How does a small helical protein grip a surface where oily side chains lie among charges and exposed backbone? Covering the oily parts is favorable, but every polar group covered with them loses its water and needs a new partner. This site on a helicase associated domain protein poses that problem, with a phenylalanine and an isoleucine set among acids, arginines and loops.

The target sequence is: MPAPTPSLALLRSEYEALSALPTRQLTLDQRRSIDYFFADIDETAAVEPFVRRWIMRVHGLDAFVAQHARMPRADSRRPRPATDEQALVDTVAYFRQAHASGGYLDYQKRRLEAVPGFAWSPRDSTWSARFAEHQEFWEAHGFAPRRRSSDPAEVMIGRWVAHQRALESRGQLRADRAARLRAARYRVL

The starting design, a 90-residue minibinder, is: RDLREELAELFRRSARAEDGSEEEFDLAREIVRKFLKLRKKVDEAPRGSEEYRRNKDFLERYRGLFERAIRRYVRLKEDFDRRERRDRRR

Here is the predicted structure of the unmutated complex.
Amino acid sequence: MPAPTPSLALLRSEYEALSALPTRQLTLDQRRSIDYFFADIDETAAVEPFVRRWIMRVHGLDAFVAQHARMPRADSRRPRPATDEQALVDTVAYFRQAHASGGYLDYQKRRLEAVPGFAWSPRDSTWSARFAEHQEFWEAHGFAPRRRSSDPAEVMIGRWVAHQRALESRGQLRADRAARLRAARYRVL
Amino acid sequence: RDLREELAELFRRSARAEDGSEEEFDLAREIVRKFLKLRKKVDEAPRGSEEYRRNKDFLERYRGLFERAIRRYVRLKEDFDRRERRDRRR
Repeated sequence: MPAPTPSLALLRSEYEALSALPTRQLTLDQRRSIDYFFADIDETAAVEPFVRRWIMRVHGLDAFVAQHARMPRADSRRPRPATDEQALVDTVAYFRQAHASGGYLDYQKRRLEAVPGFAWSPRDSTWSARFAEHQEFWEAHGFAPRRRSSDPAEVMIGRWVAHQRALESRGQLRADRAARLRAARYRVL
Repeated sequence: RDLREELAELFRRSARAEDGSEEEFDLAREIVRKFLKLRKKVDEAPRGSEEYRRNKDFLERYRGLFERAIRRYVRLKEDFDRRERRDRRR
């Protein structure tokens, strides 16, 4: 019976309003999303078994995150332990793959985004955070972060920049990342 | 506004709606939605409260009606989804 997070509460409030609209005012995505919304409130209201199973998986992830205050973590041991946590790692991977394949409705996408710590691309989120740190540093200080500084945070940003440049010079920087860096207000490359 | 009274009115309107119509479909969704709101009120209410007792008794008494409402909603949804696929031919 944990209270929903603020983002989950907002999503549910939106779908409460949508579910009250006449069918003619709803897109197909919205109508199908409402089915997931109903099942999210009460699993016995699921219109089909696969809706119920999908929601049960989300509720299992929710329970883990509520209990541990973190996402499930992959275990590096081989063979991999057969634990409930590792089953949830597989569930999260399945969610990411299904989304990447373009298979998720609006409610499904936003419901997973409301799980604390969930990210569609966790490595891309980390990269984006580093990029934001660089831009924010330069914006705040009026100069580029330096690799030789008494401020350890500044040094780490400077090293991140050097790494991006090295990747570019070797032809190993992903094209989408290079495009973002070249479009940046404050020069990385 | 009393959700139990609203549900009673919705059931009366649903009984009068043309079988298989968009009106019937909208009413079916509204009935399921109102039952879910009532269930949420029970879950959130203090267990000793009169509101908890009244709403819980209503839901228990009308469990069969809720289950039938869900099944009706599902059938109507399937029918409307089929019609829309036909009407959207390329």

Structures and outcomes alike come from computation, with no assay behind them. Each round makes its replacements in the binder, on the best design so far, and is compared with that design.

Does the R33Y variant bind the target more or less avidly than the starting design?

Less avidly, by prediction. In the binder's second helix, R33 forms a salt bridge with target E16 and lies against S19, A20 and F38. Tyrosine hydrogen-bonds to target E16 and meets F37, F38 and I41. These look like suitable neighbors, so the trouble may be fitting a rigid ring where a flexible chain lay.

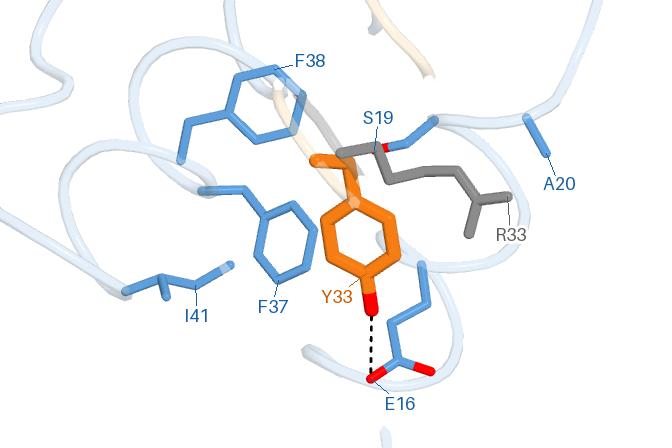
R33Y, with the old side chain in gray, the new one in orange, and target residues including E16, F37 and F38 in blue. These views use one predicted model apiece and draw its polar contacts as dashes; the discussion ignores those that don't recur across predictions.

Would D26K with R29W hurt how this binder sticks?

Yes, the pair is predicted to hurt badly. Both original residues, in the second helix, hydrogen-bond to target T23, and binder R29 also bonds to the backbone of target L21. The variant cannot be placed reliably, so its contacts are unknown, and neither replacement can be blamed alone.

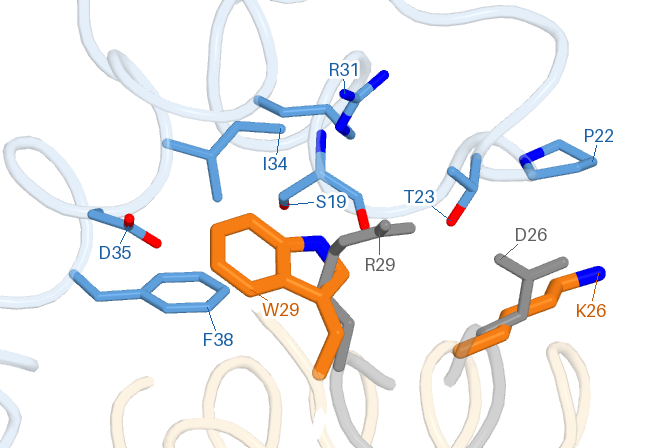
D26K and R29W laid onto the earlier design's pose, near target P22, T23 and F38.

Y73W with E84D makes a better binder: agree or disagree?

Disagree; predicted binding is far worse. In the third helix, Y73 hydrogen-bonds to target D35 and rests against F38 and V47. Tryptophan keeps these neighbors but loses the bond, while the shorter acid at binder position 84 retains its salt bridge to target R31. Suspicion falls on the larger ring, though this round cannot separate the two.

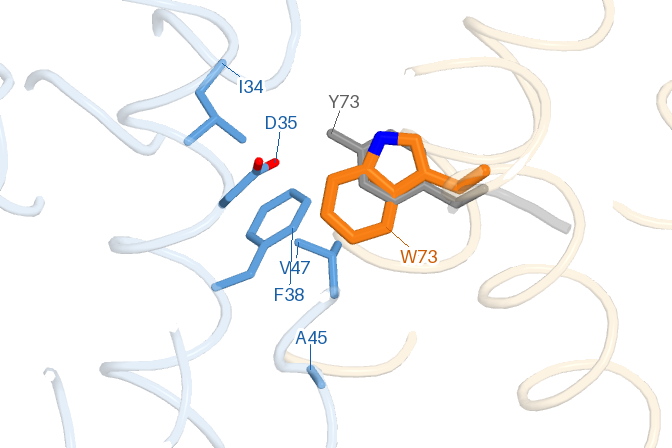
Y73W beside target D35, F38 and V47.

What is the verdict on E22A: tighter, looser or the same?

Looser, in the model. E22, in the binder's second helix, pairs with the charge of target R24 and hydrogen-bonds to its backbone. Alanine can do neither and finds no lasting contact, which probably explains the loss.

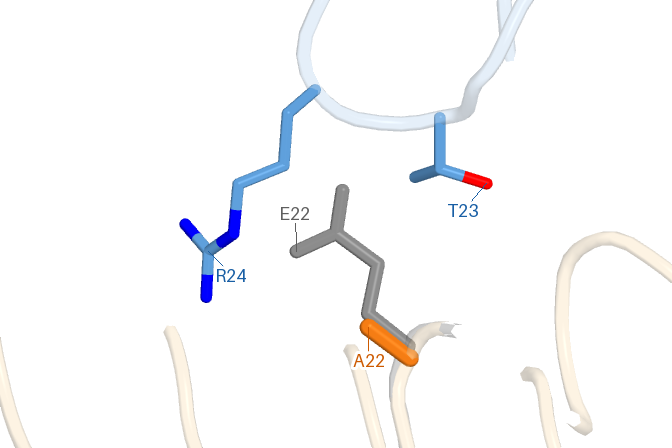
E22A beside target T23 and R24.

Does I70V bind more or less avidly than the best design so far?

About equally, as computed. I70 in the binder's third helix leans on target A45, which the shorter valine only grazes. That small nonpolar contact seems to contribute little, and isoleucine stays.

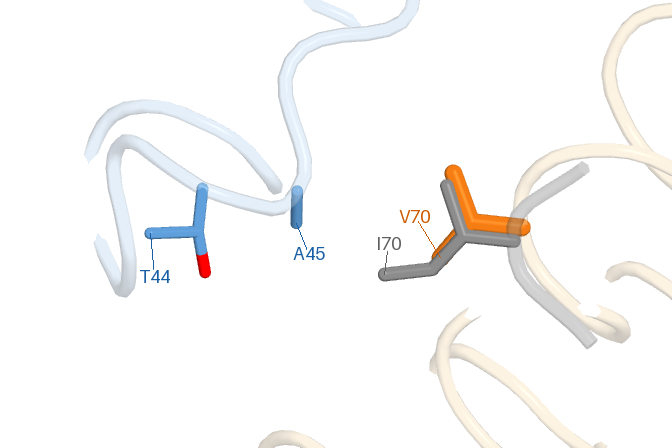
I70V beside target T44 and A45.

Would D26A weaken the binder's hold?

Yes, a large loss is predicted. Binder D26 sits against target P22 and hydrogen-bonds to both the backbone and side chain of T23. Alanine makes no stable contact, and new salt bridges elsewhere do not compensate. The carboxylate appears to anchor this target loop by satisfying its polar groups.

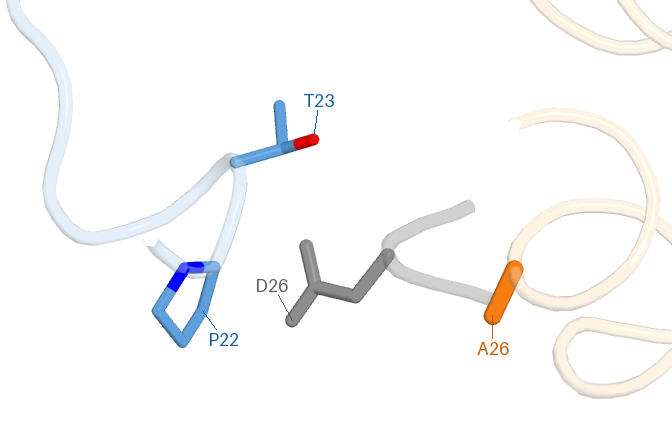
D26A beside target P22 and T23.

V32F with L36Q improves binding: agree or disagree?

Disagree; modelled binding is much worse. Both second-helix residues cover target F38, and binder L36 also reaches target I41 and A45. Phenylalanine extends to target A45 and V47, while glutamine bonds to the F38 backbone but leaves I41. Crowding, a polar amide on an oily patch, or both could be responsible.

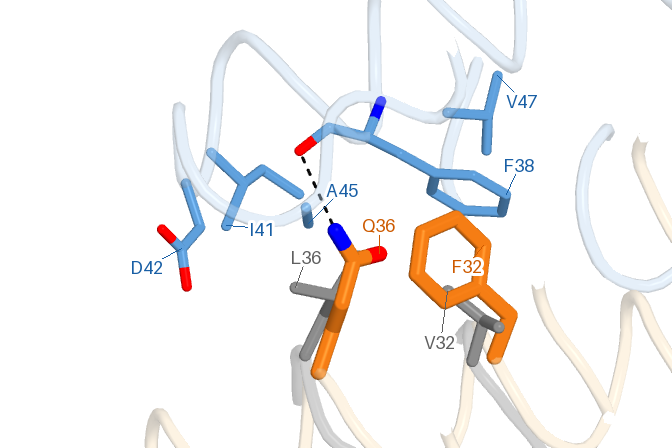
V32F and L36Q around target F38, I41, A45 and V47.

Is binding with R33L tighter, looser or the same?

About the same, by prediction, so arginine stays. Leucine gives up the salt bridge to target E16 and lies against E16, F37 and F38. Nonpolar contact seems able to stand in for the charge pair here.

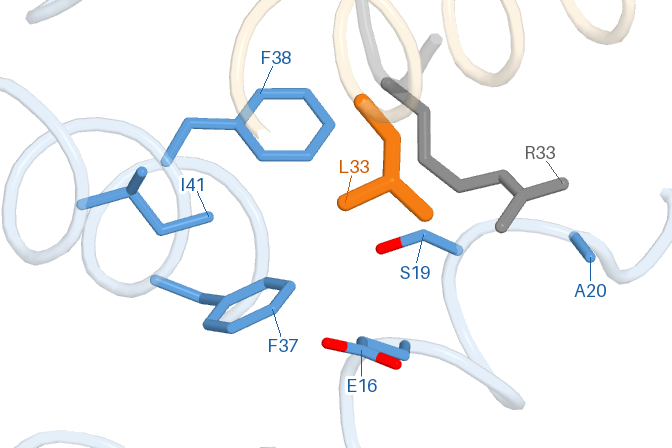
R33L beside target E16, F37 and F38.

Does the R29Q variant hold the target more or less avidly?

Far less avidly, in the model. Binder R29 spans target S19 and F38 while bonding to L21 and T23. The shorter, neutral glutamine keeps only the bond to the L21 backbone. The binder shifts, and its D26 loses hold of target T23, suggesting that arginine helps position its neighbors too.

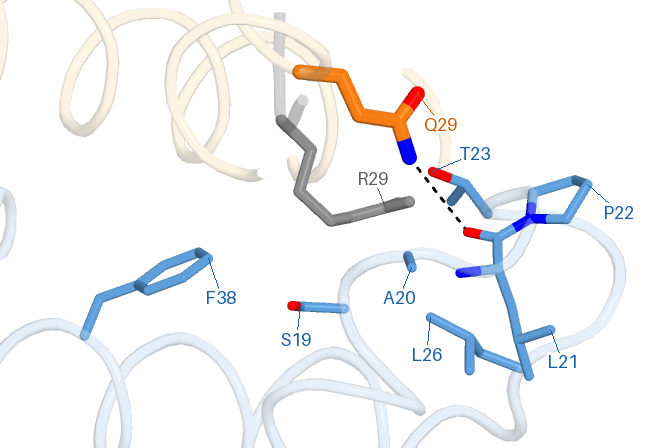
R29Q among target S19, L21, T23 and F38.

Would Y73W on its own hurt binding?

Yes, it is predicted to hurt greatly. Tryptophan here meets target I34 and F38, without tyrosine's hydrogen bond to D35 or its contact with V47. This replacement therefore needs no help from E84D to do damage, perhaps because the double ring is too bulky for the space.

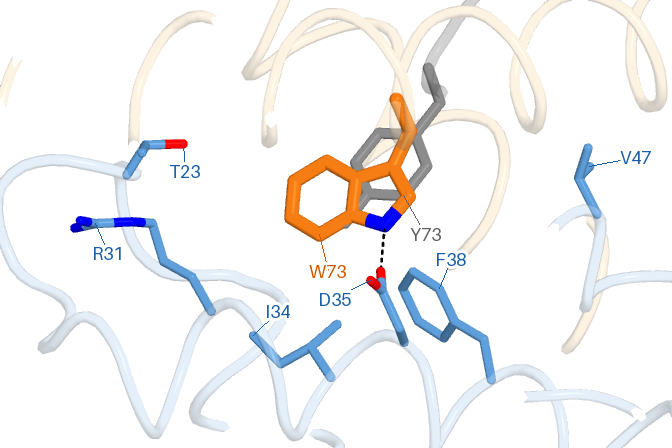
Y73W beside target I34, D35 and F38.

F25L gives a better binder: agree or disagree?

Agree; it is predicted to bind better and is carried forward. In the second helix, leucine rests on target T23 just as phenylalanine does. Nearby, binder R29 gains contact with target I34 and a bond to the S19 backbone. A smaller side chain may let the helix settle, but those gains also appear in variants that do not improve, so the contacts do not fully explain this result.

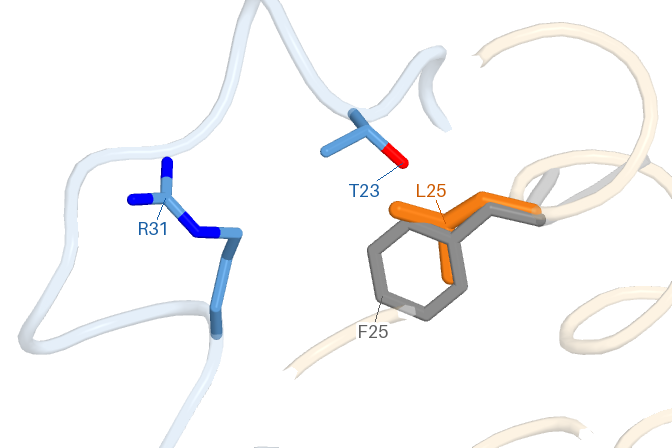
F25L beside target T23 and R31.

What is the verdict on D26I: tighter, looser or unchanged?

Much looser, as computed. No dependable bound arrangement emerges. Isoleucine's branched hydrocarbon cannot accept the hydrogen bonds that aspartate takes from target T23, a likely reason for the loss.

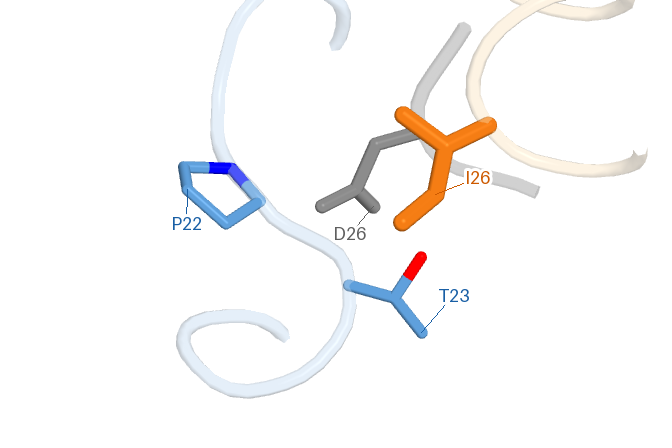
D26I beside target P22 and T23.

Does R33M with K37L bind more or less avidly than the best design so far?

More avidly, by prediction, and both replacements are kept. Each original second-helix residue forms a salt bridge with target E16. Methionine instead lies along target E16, S19 and F38, and leucine touches E16 and I41. Exposed salt bridges often earn little because water competes for the charges, so wider nonpolar cover may be the better trade. The credit belongs to the pair.

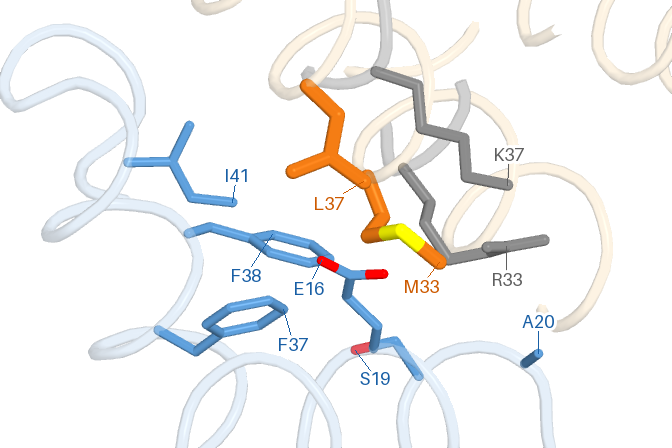
R33M and K37L near target E16, S19, F38 and I41.

Would D26Y hurt how the binder sticks?

Yes, severely, according to the model. Tyrosine lies against target L21 and P22 and bonds to the A20 backbone, but aspartate's bonds to T23 are gone. A hydrogen bond elsewhere is apparently no substitute.

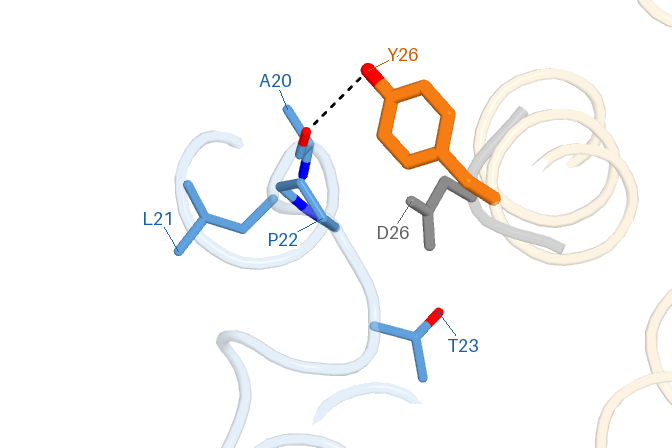
D26Y beside target A20, L21, P22 and T23.

L37K with Y73I improves on the best design so far: agree or disagree?

Disagree; predicted binding is about equal, and neither is kept. Lysine restores the salt bridge to target E16 but leaves I41. Isoleucine touches target V47 in place of tyrosine's D35 and F38. The two effects could offset each other, but the bond to D35 looks dispensable in this setting, which supports bulk as tryptophan's problem.

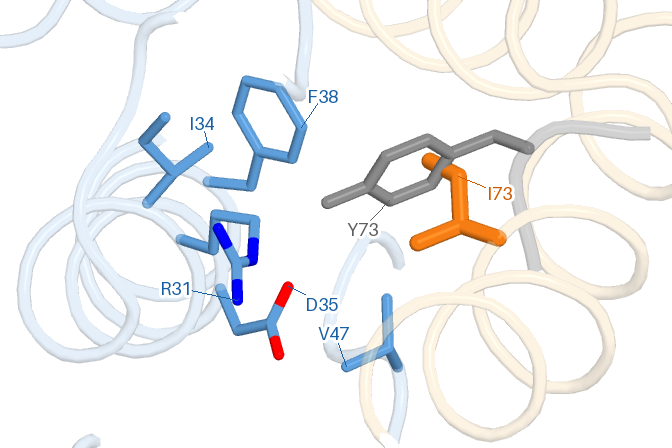
Y73I beside target D35, F38 and V47.

Do D26N and F80A together leave binding tighter, looser or the same?

Far looser, by prediction, with no trustworthy placement of the binder. Asparagine keeps the shape of the aspartate facing target T23 but removes its charge and swaps an acceptor for a donor. Alanine removes a third-helix ring that rests on target T23 and R31. Either could be costly.

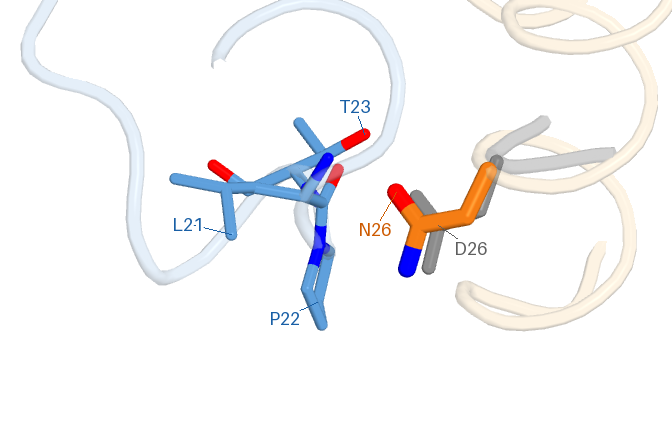
D26N laid onto the earlier design's pose, beside target L21, P22 and T23.

Does the variant with E22D and R29W bind more or less avidly?

Much less avidly, as modelled, and its position on the target is uncertain. Aspartate shortens the reach toward target R24, while tryptophan is unlikely to reproduce arginine's bonds to target S19, L21 and T23. The result agrees with R29Q, though R29W is not isolated here.

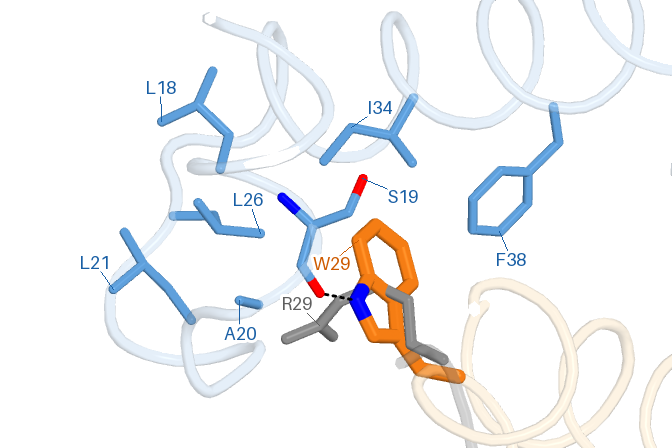
R29W among target S19, L21, I34 and F38.

Would I70E hurt the binder's grip?

No, it is expected to help, and it is carried forward. By this stage binder I70 has no consistent target contact, whereas glutamate reaches A46 in a target loop. Binder R1 also gains a salt bridge with target E16. The new acid has no evident charged partner on the target, so the contacts explain the gain only in part.

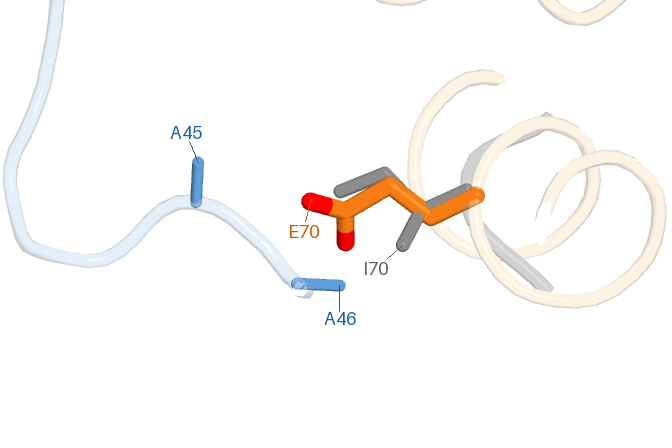
I70E beside target A45 and A46.

Which design comes out best overall?

The one carrying F25L, R33M, K37L and I70E, which is predicted to bind far better than the start and has a confidently modelled interface.

Its sequence is: RDLREELAELFRRSARAEDGSEEELDLAREIVMKFLLLRKKVDEAPRGSEEYRRNKDFLERYRGLFERAERRYVRLKEDFDRRERRDRRR

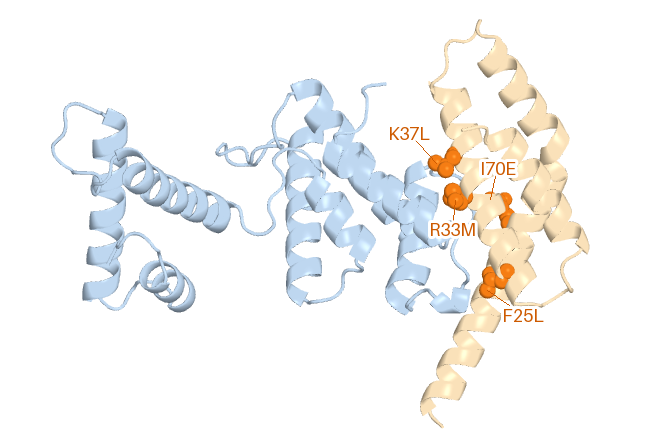
The whole final complex, with the target in pale blue, the binder in pale orange, and side chains that differ from the start as orange spheres.

What, then, does this target want from a binder?

The predictions favor precise polar partners for the target loop around T23. Binder position 26 calls for aspartate and position 29 for arginine, since every variant that alters either fares far worse. Glutamate at binder position 22 supports them by pairing with target R24, and leucine is preferred to phenylalanine at 25.

Around target F38 and I41, the predictions favor aliphatic side chains: binder V32 and L36, with M33 and L37 as a pair. Salt bridges from positions 33 and 37 to target E16 appear optional. On the binder's third helix, glutamate is preferred at 70, and tyrosine suits 73, though isoleucine is tolerated there alongside L37K. Charge pairs complete the modelled interface, joining binder R39 to target D42, binder K77 to target D35, and binder D81 and E84 to target R31, although none is tested alone.

The changes to avoid are those that strip the polar anchors at binder positions 22, 26 and 29, along with tyrosine at 33, tryptophan at 73, and the combination of phenylalanine at 32 with glutamine at 36.